Designing an antibody against a DUF4031 protein

The starting design is an antibody Fv modelled against a DUF4031 domain-containing protein from Actinomycetota, sitting across an arginine-rich helix. All structures and binding verdicts here come from computation, not experiment.

Target: MIYVDSPVWPAHGRLWAHLVSDTSLAELHIFAELLGAPRRGFDRDHYDIPSERVPVAIWLGAQATTSRHIARMLRAAGLRRPKHLTTPRPDLPVFLG

Starting design: VH: EVKLEESGGGLVQPGGSMKLSCATSGFTFSNYTMDWVRQSPEKGLEWVAEIYPKSNGSATYYAESVKGRFTISRDDSKRRVYLQMNTLRAEDTGIYYCTGGNQYHDYAQYWGQGTLVTVSA VL: DVVMTQTPLSLPVSLGNQASISCRSSQSLDDEFTYRSLHWYLQKPGQSPKLLIYKISNRYSGVPDRFSGSGSGTDFTLKISRVEAEDLGVYFCSQMSDETDTFGSGTKLEIK

A model of the two together, with the target as the first chain:
């Protein structure tokens, strides 16, 4: 299953959402290719997608959910560290033409 | 009108079990994430458990203090949420609220009136 | 766990005056996954908590304009520009995160 949250994260003059798979990274990469999300927007376990692409992701079959749910799914997979152990991660530039 | 109404609370001895129910109306229940939050004088408001919509796999999460002892569940056909509480301890005493937020919100949009659970010998 | 510290714990106020309530988190809430997930609730006497402000500064439906929220990072403020009798009760801040949801200890707004 592919999940997407609400596009509330501000970066690069845009609002961003997270796109994840609860099944596999292979499923996620295939879906992202169909969505037109560039591979440079991939960060370990999710894609960052801009707010204007979220409706298209839902139309393609992504399930809307909360950022809290996505973060909990990523933590259960061992990919997201607890906040009290968090080192600031660098933002990645994302170009979606 | 949105309504959430908890029931099933009461007095129980330590080590006992109890099942809470939350009846809901006035919103599209199948789209809502449902939570249990409890309130006590000693600890204030404490999040207890959460269950996601069926479209999100009905995923469940628990506070560490209740993990393994409590089970949250939902029945979308009846628009109800449940909390099965086993191996109850004195520290589980409090008012238990059911809360809801739709699939786009990570805050408790709606709250019930609460049901009192007292764990005492 | 993210600890939410509210000050003051008790706030006596004259009706019509401004009230200001502080909430401080032990960790920054500028995280990209739980961005600005700081909410305010009001519990009136004998009632359950009710949502007042979500995502720091957004008033929930039916909440009067005299309520405003602000802040960033670890420091957040709820202001009531002209306190009315219906505003009395206990105010809670909360954060919703990937670890757990936590609430402040509450601020009791009461008549001076």
């Amino acid at each position: 299953m592919i999940y997407v949250d609400s596009p509330v994260w501000p970066a690069h003059g845009r609002l961003w959402a997270h796109l994840v798979s609860d099944t596999s990274l292979a499923e996620l990469h295939i879906f992202a290719e169909l969505l037109g999300a560039p591979r440079r927007g991939f960060d370990r376990d999710h894609y960052d997608i801009p707010s204007e692409r979220v409706p298209v992701a839902i139309w393609l079959g992504a399930q809307a959910t909360t950022s809290r749910h996505i973060a909990r799914m990523l933590r259960a997979a061992g990919l997201r560290r607890p906040k009290h152990l968090t080192t600031p991660r660098p933002d990645l530039p994302v170009f979606l033409g | 009108e949105v309504k959430l109404e908890e029931s099933g609370g009461g007095l129980v001895q330590p080590g006992g079990s109890m099942k809470l129910s939350c009846a809901t109306s006035g919103f599209t229940f199948s789209n809502y994430t449902m939570d249990w939050v409890r309130q006590s004088p000693e600890k204030g408001l404490e999040w207890v458990a959460e269950i996601y919509p069926k479209s999100n796999g009905s995923a469940t999460y628990y506070a560490e203090s209740v993990k393994g002892r409590f089970t949250i569940s939902r029945d979308d056909s009846k628009r109800r949420v449940y909390l099965q509480m086993n191996t109850l301890r004195a520290e589980d005493t409090g008012i238990y609220y059911c809360t809801g937020g739709n699939q786009y919100h990570d805050y408790a949009q709606y709250w019930g009136q609460g049901t009192l659970v007292t764990v005492s010998a | 766990d993210v600890v939410m510290t509210q000050t003051p714990l008790s706030l006596p106020v004259s009706l019509g005056n401004q009230a200001s309530i502080s909430c401080r988190s032990s960790q920054s809430l500028d995280d990209e996954f739980t961005y600005r997930s700081l909410h305010w609730y009001l519990q009136k006497p004998g009632q359950s908590p009710k949502l007042l402000i979500y995502k720091i500064s957004n008033r929930y439906s039916g909440v009067p304009d005299r309520f405003s929220g602000s802040g960033s990072g670890t420091d957040f403020t709820l202001k009531i520009s002209r306190v009315e009798a219906e505003d009395l009760g206990v105010y809670f801040c909360s954060q919703m995160s990937d670890e757990t949801d936590t609430f402040g200890s509450g601020t009791k707004l009461e008549i001076k």

Numbering is sequential along each chain. Antibody residues are marked heavy-chain or light-chain, and unmarked residues are the target's.

Acidic side chains from both antibody chains pair with the helix's R68, R72 and R75. Light-chain F33 nestles between that helix and H18, while the third heavy-chain binding loop runs past A64 and T66. Each variant builds on the incumbent, the best design so far, and is judged against it.

1. What happens with heavy-chain E50->P and light-chain D98->N and D101->L? These acids form salt bridges with R68, R72, R75 and R80. Result: The variant is predicted to be severely damaging. No reliable pose emerges, plausibly because so much complementary charge disappears at once.

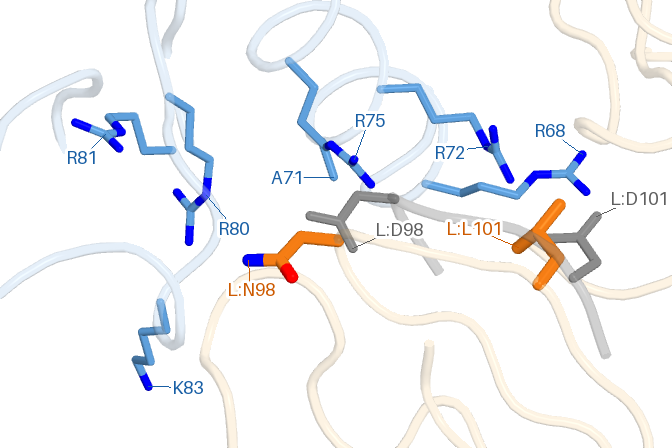
Light-chain D98->N and D101->L near R68, R72 and R75, with old side chains gray, new ones orange and target residues blue. Each close-up shows one of several predicted models, with close polar atoms joined by dashes; the description keeps to bonds found in a majority of the models.

2. How do heavy-chain E50->Y and D106->S fare with light-chain S97->T and E99->T? The originals respectively pair with R68 and R72, touch T66, hydrogen-bond to R72 and graze R75. Result: The set is predicted to be damaging. The tyrosine meets both arginines and hydrogen-bonds to R72, probably a poor exchange for salt bridges.

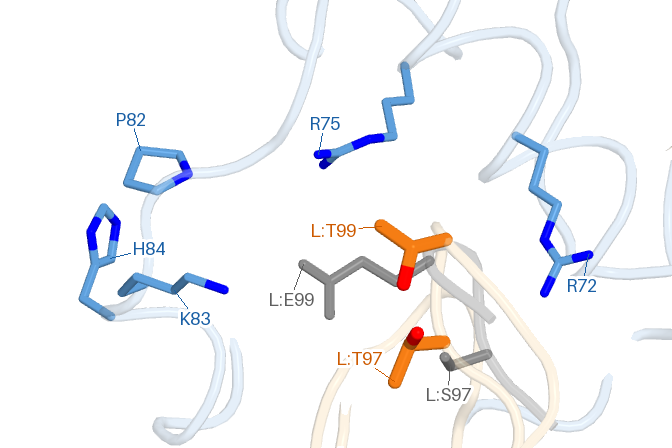
Light-chain S97->T and E99->T near R72, R75 and K83.

3. What about heavy-chain Q103->V and Y104->F with light-chain D98->E? The glutamine bonds to T66 through its backbone, the tyrosine touches A64, and the aspartate pairs with R75 and R80. Result: This is predicted to be advantageous and becomes the incumbent. Those contacts persist, valine adds packing against A64, and phenylalanine reaches D5, S6 and I58. Better nonpolar packing may explain the gain, though no substitution is tested alone.

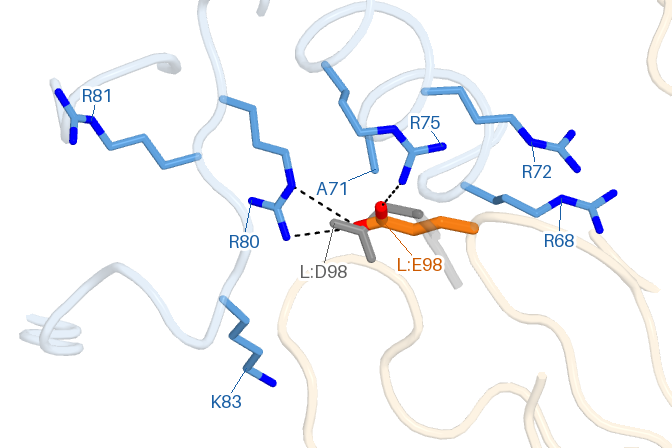
Light-chain D98->E near A71, R75 and R80.

4. What follows from heavy-chain Y52->F and S55->Y with light-chain D30->K and E99->D? The old tyrosine hydrogen-bonds to T66 and the glutamate's backbone to R72, while the others make glancing contacts. Result: The combination is predicted to be highly damaging. Losing the tyrosine hydroxyl may contribute, but without a dependable pose the cause is unclear.

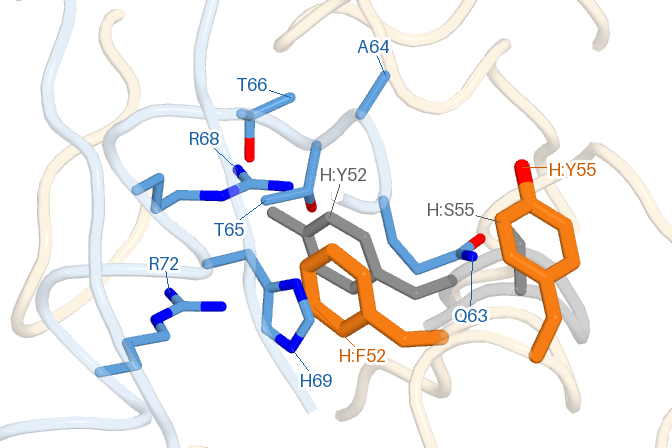
Heavy-chain Y52->F and S55->Y near Q63, T66 and H69.

5. How does the design take heavy-chain Y52->P with light-chain F33->L and T100->P? The tyrosine contacts T66 and H69, the phenylalanine fills the pocket beside H18, and the threonine brushes R68 and R72. Result: The change is predicted to be damaging. Neither proline keeps steady contact, and leucine misses H46 and I70, suggesting it underfills the pocket.

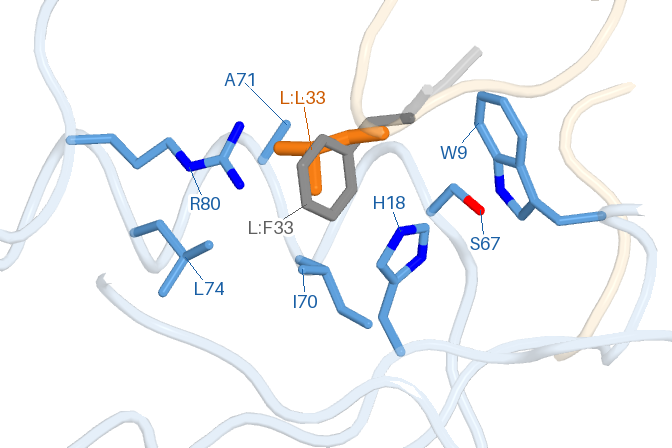
Light-chain F33->L among H18, I70, A71 and R80.

6. What of heavy-chain Y52->K and N56->G with light-chain S97->K and E99->L? The heavy-chain pair hydrogen-bonds to A64, T65, T66 and H69, and the light-chain pair lies by R72. Result: These are predicted to be severely damaging, leaving no trustworthy pose. Removing hydrogen-bonding groups while adding lysines near arginines is a likely cause.

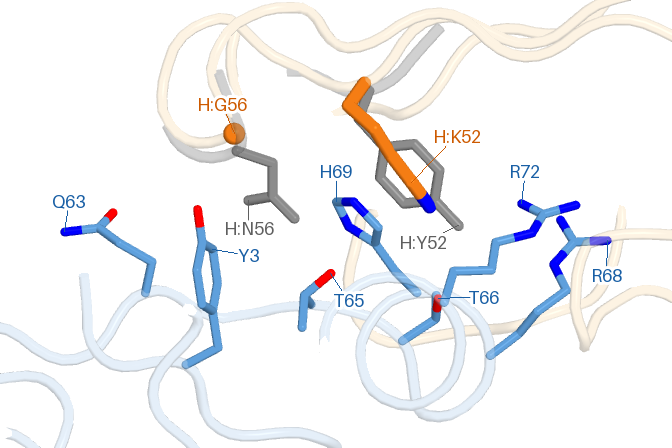
Heavy-chain Y52->K and N56->G, overlaid on the incumbent's pose, near T65, T66 and H69.

7. What do heavy-chain H105->Y and light-chain M96->A and D101->T bring? The histidine grazes T66, the methionine rests against R68, and the aspartate pairs with that arginine. Result: The trio is predicted to be advantageous and is carried forward. Tyrosine still only grazes T66, while alanine touches R68, and both threonine and the light-chain T100 backbone hydrogen-bond to it. Compact neighbours may accommodate R68 well enough to offset the lost salt bridge.

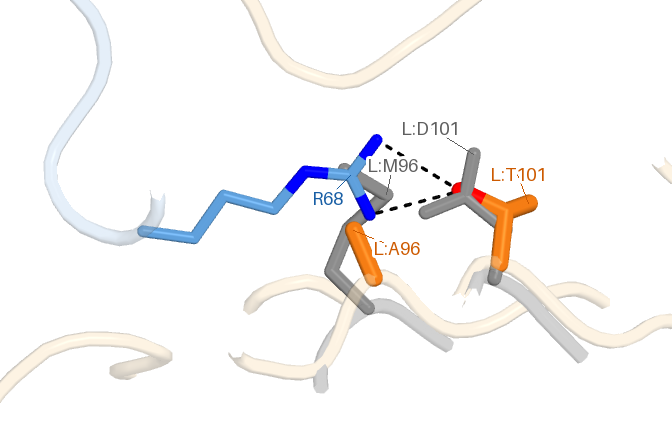
Light-chain M96->A and D101->T beside R68.

8. How about heavy-chain S58->Y and Q109->E with light-chain R36->K and E98->D? Of the originals, only the glutamate steadily contacts the target, at A71, R72, R75 and R80. Result: Predicted to be advantageous, this becomes the incumbent. The restored aspartate keeps the R75 salt bridge, gives up R80 and touches R68. These contacts do not clearly explain the gain.

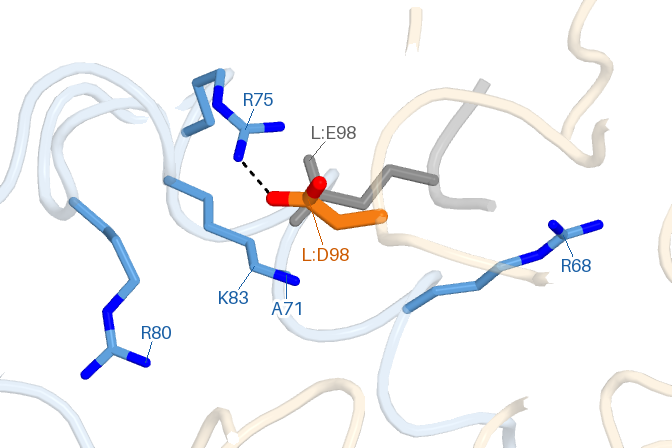
Light-chain E98->D near R68, R75 and R80.

9. What comes of heavy-chain V103->E and F104->Y with light-chain D30->V and E32->R? The heavy-chain pair covers A64, the aspartate has no lasting contact, and the old glutamate hydrogen-bonds to W9, H18 and H46. Result: The variant is predicted to be strongly damaging. Arginine loses the W9 and H46 bonds and approaches positively charged R44, while tyrosine misses I58. Either could contribute.

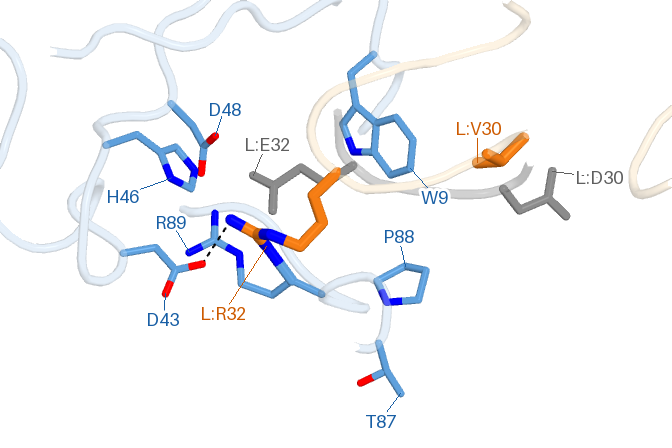
Light-chain D30->V and E32->R near W9, H46 and R89.

10. What is the effect of heavy-chain D35->N and E50->D with light-chain F33->L? The old aspartate now only skims R68, the glutamate bridges R68 and R72, and the phenylalanine occupies its pocket. Result: Together they are predicted to be damaging. The shorter acid retains both bridges, but leucine loses H46, I70 and L74, again suggesting an underfilled pocket.

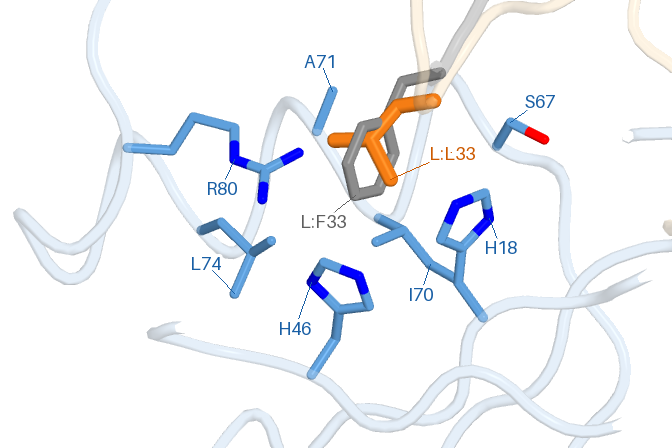
Light-chain F33->L among H18, H46, I70 and L74.

11. How do heavy-chain Y52->N, S55->N and D106->P perform? The tyrosine holds T66 and H69, while the other two make only faint contacts. Result: The set is predicted to be severely damaging, and its placement is uncertain. Losing the ring or constraining a loop with proline might be responsible.

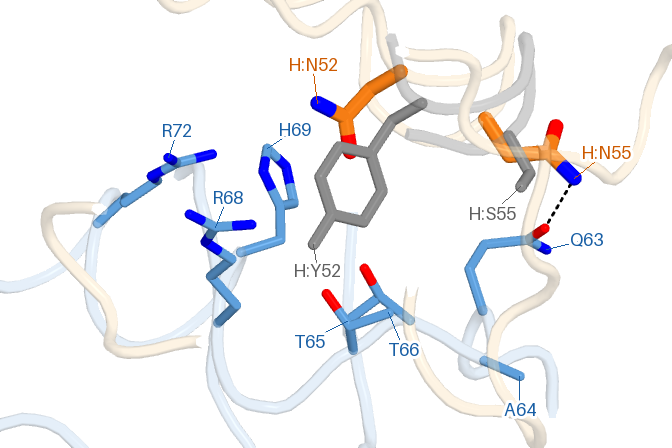
Heavy-chain Y52->N and S55->N near Q63, T66 and H69.

12. What if heavy-chain F104->L joins light-chain L29->I and F33->M? The rings sit against I58 and H18 respectively, and the old leucine brushes K83. Result: This is predicted to be damaging. The new leucine keeps only A64, and methionine loses H46 and L74. Both sites seem to suit broad, flat rings.

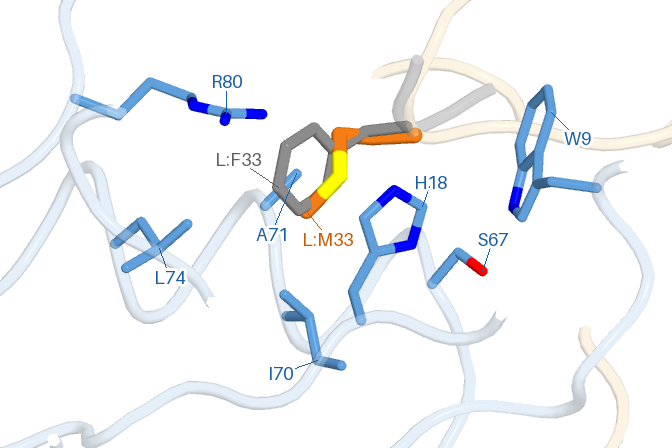
Light-chain F33->M among H18, I70, L74 and R80.

13. Where do heavy-chain V103->Q and Y105->H with light-chain F33->Y and D98->E lead? The heavy-chain pair lies along T66, the phenylalanine reaches L74, and the aspartate pairs with R75. Result: The combination is predicted to be damaging. The new tyrosine hydrogen-bonds to H46 but loses L74, and glutamate regains R80. These mixed changes leave the cause unresolved.

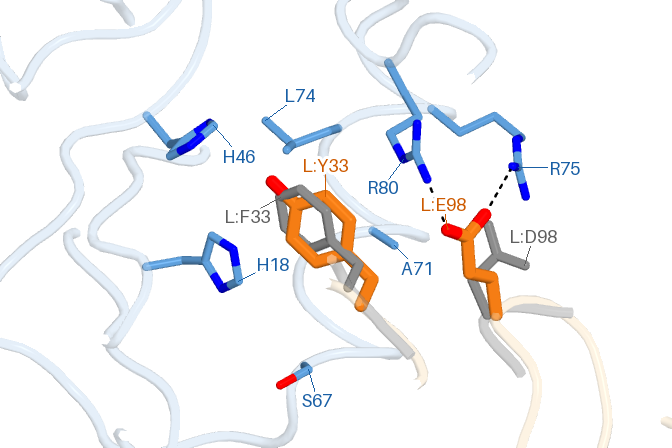
Light-chain F33->Y and D98->E near H46, L74, R75 and R80.

14. What about heavy-chain F104->L with light-chain D30->E and D98->I? The ring spans D5, S6, I58 and A64, and only the second aspartate engages the target, notably R75. Result: The variant is predicted to be damaging. Leucine reaches just A64, and isoleucine touches R75 without balancing its charge, so both packing and electrostatics probably suffer.

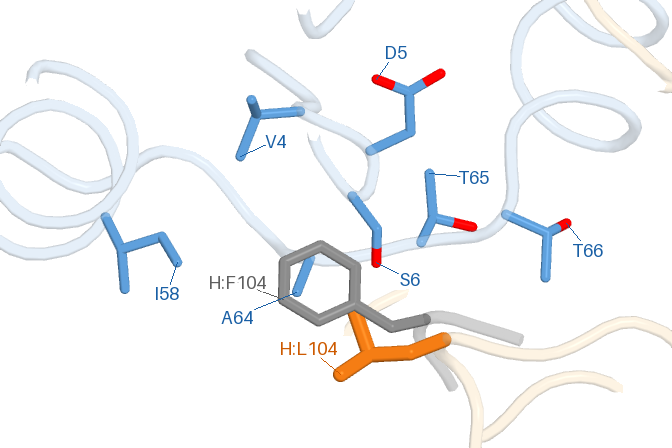
Heavy-chain F104->L near D5, S6, I58 and A64.

15. How does heavy-chain F104->Y combine with light-chain S28->T, E32->Y and T34->V? The phenylalanine reaches I58, the serine's backbone bonds to K83, the glutamate bonds to H18 and H46, and the old threonine has no steady partner. Result: The change is predicted to be highly damaging. Valine gains S67 and R68, but all those earlier contacts vanish, which likely outweighs the new packing.

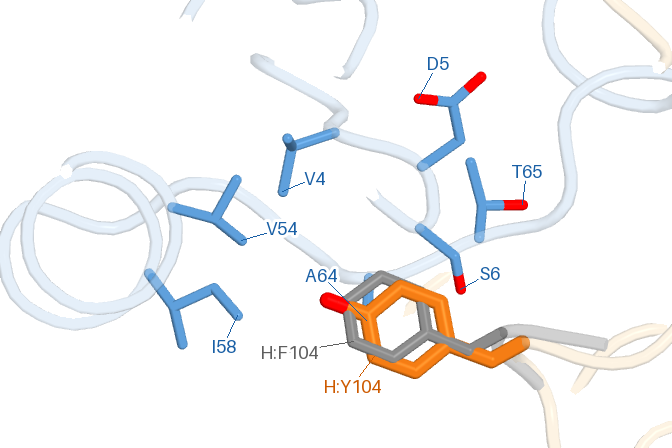
Heavy-chain F104->Y near D5, S6, I58 and A64.

16. What happens with heavy-chain E50->Q and S55->R plus light-chain D30->G and D98->K? The first and last positions supply salt bridges to R68, R72 and R75, while the middle two touch little. Result: These are predicted to be severely damaging. The bridges disappear and the pose shifts, consistent with a more positive antibody suiting this helix poorly.

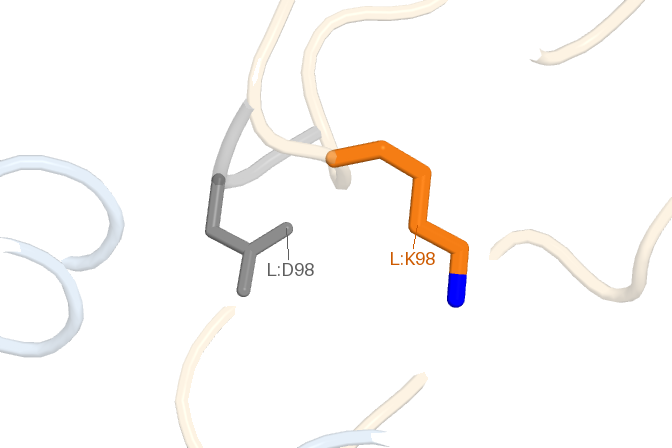
Light-chain D98->K, with the incumbent overlaid on the variant's pose and no target residue near enough to draw.

17. How does heavy-chain S55->F fare with light-chain L29->F, D98->T and T101->F? The serine and leucine are peripheral, the aspartate pairs with R75, and the old threonine hydrogen-bonds to R68. Result: The variant is predicted to be strongly damaging. New rings meet Q63, A64 and R68, but apparently cannot make up for losing that salt bridge and hydrogen bond.

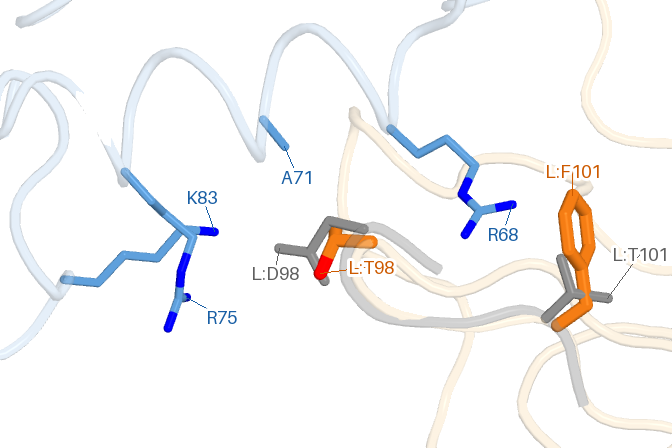
Light-chain D98->T and T101->F near R68, A71 and R75.

The best design is variant 8, which also inherits substitutions from variants 3 and 7. It is predicted to be far better than the start, with moderate confidence in its modelled interface.

Final design: VH: EVKLEESGGGLVQPGGSMKLSCATSGFTFSNYTMDWVRQSPEKGLEWVAEIYPKSNGYATYYAESVKGRFTISRDDSKRRVYLQMNTLRAEDTGIYYCTGGNVFYDYAEYWGQGTLVTVSA VL: DVVMTQTPLSLPVSLGNQASISCRSSQSLDDEFTYKSLHWYLQKPGQSPKLLIYKISNRYSGVPDRFSGSGSGTDFTLKISRVEAEDLGVYFCSQASDETTTFGSGTKLEIK

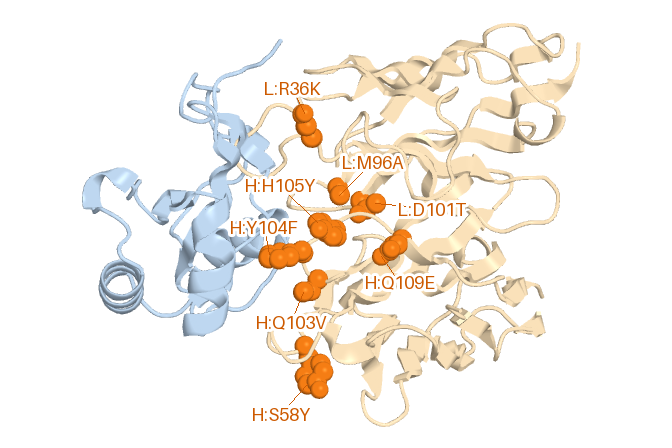
The final complex, with the target pale blue, the antibody pale orange and side chains that differ from the start as orange spheres.

What does this target want? Substitutions always come in groups here, so single-position preferences are inferences. The predictions favor acids at heavy-chain 50 and light-chain 98, facing R68, R72 and R75, with compact light-chain A96 and T101 beside R68. They favor phenylalanine at light-chain 33 and heavy-chain 104, the latter next to a valine. Heavy-chain Y52 and N56 and light-chain E32 supply the surrounding hydrogen bonds.

The predictions disfavor adding positive charge near the arginines, neutralizing the two key acids, stripping away those hydrogen bonds, and trading either phenylalanine for tyrosine or an aliphatic side chain.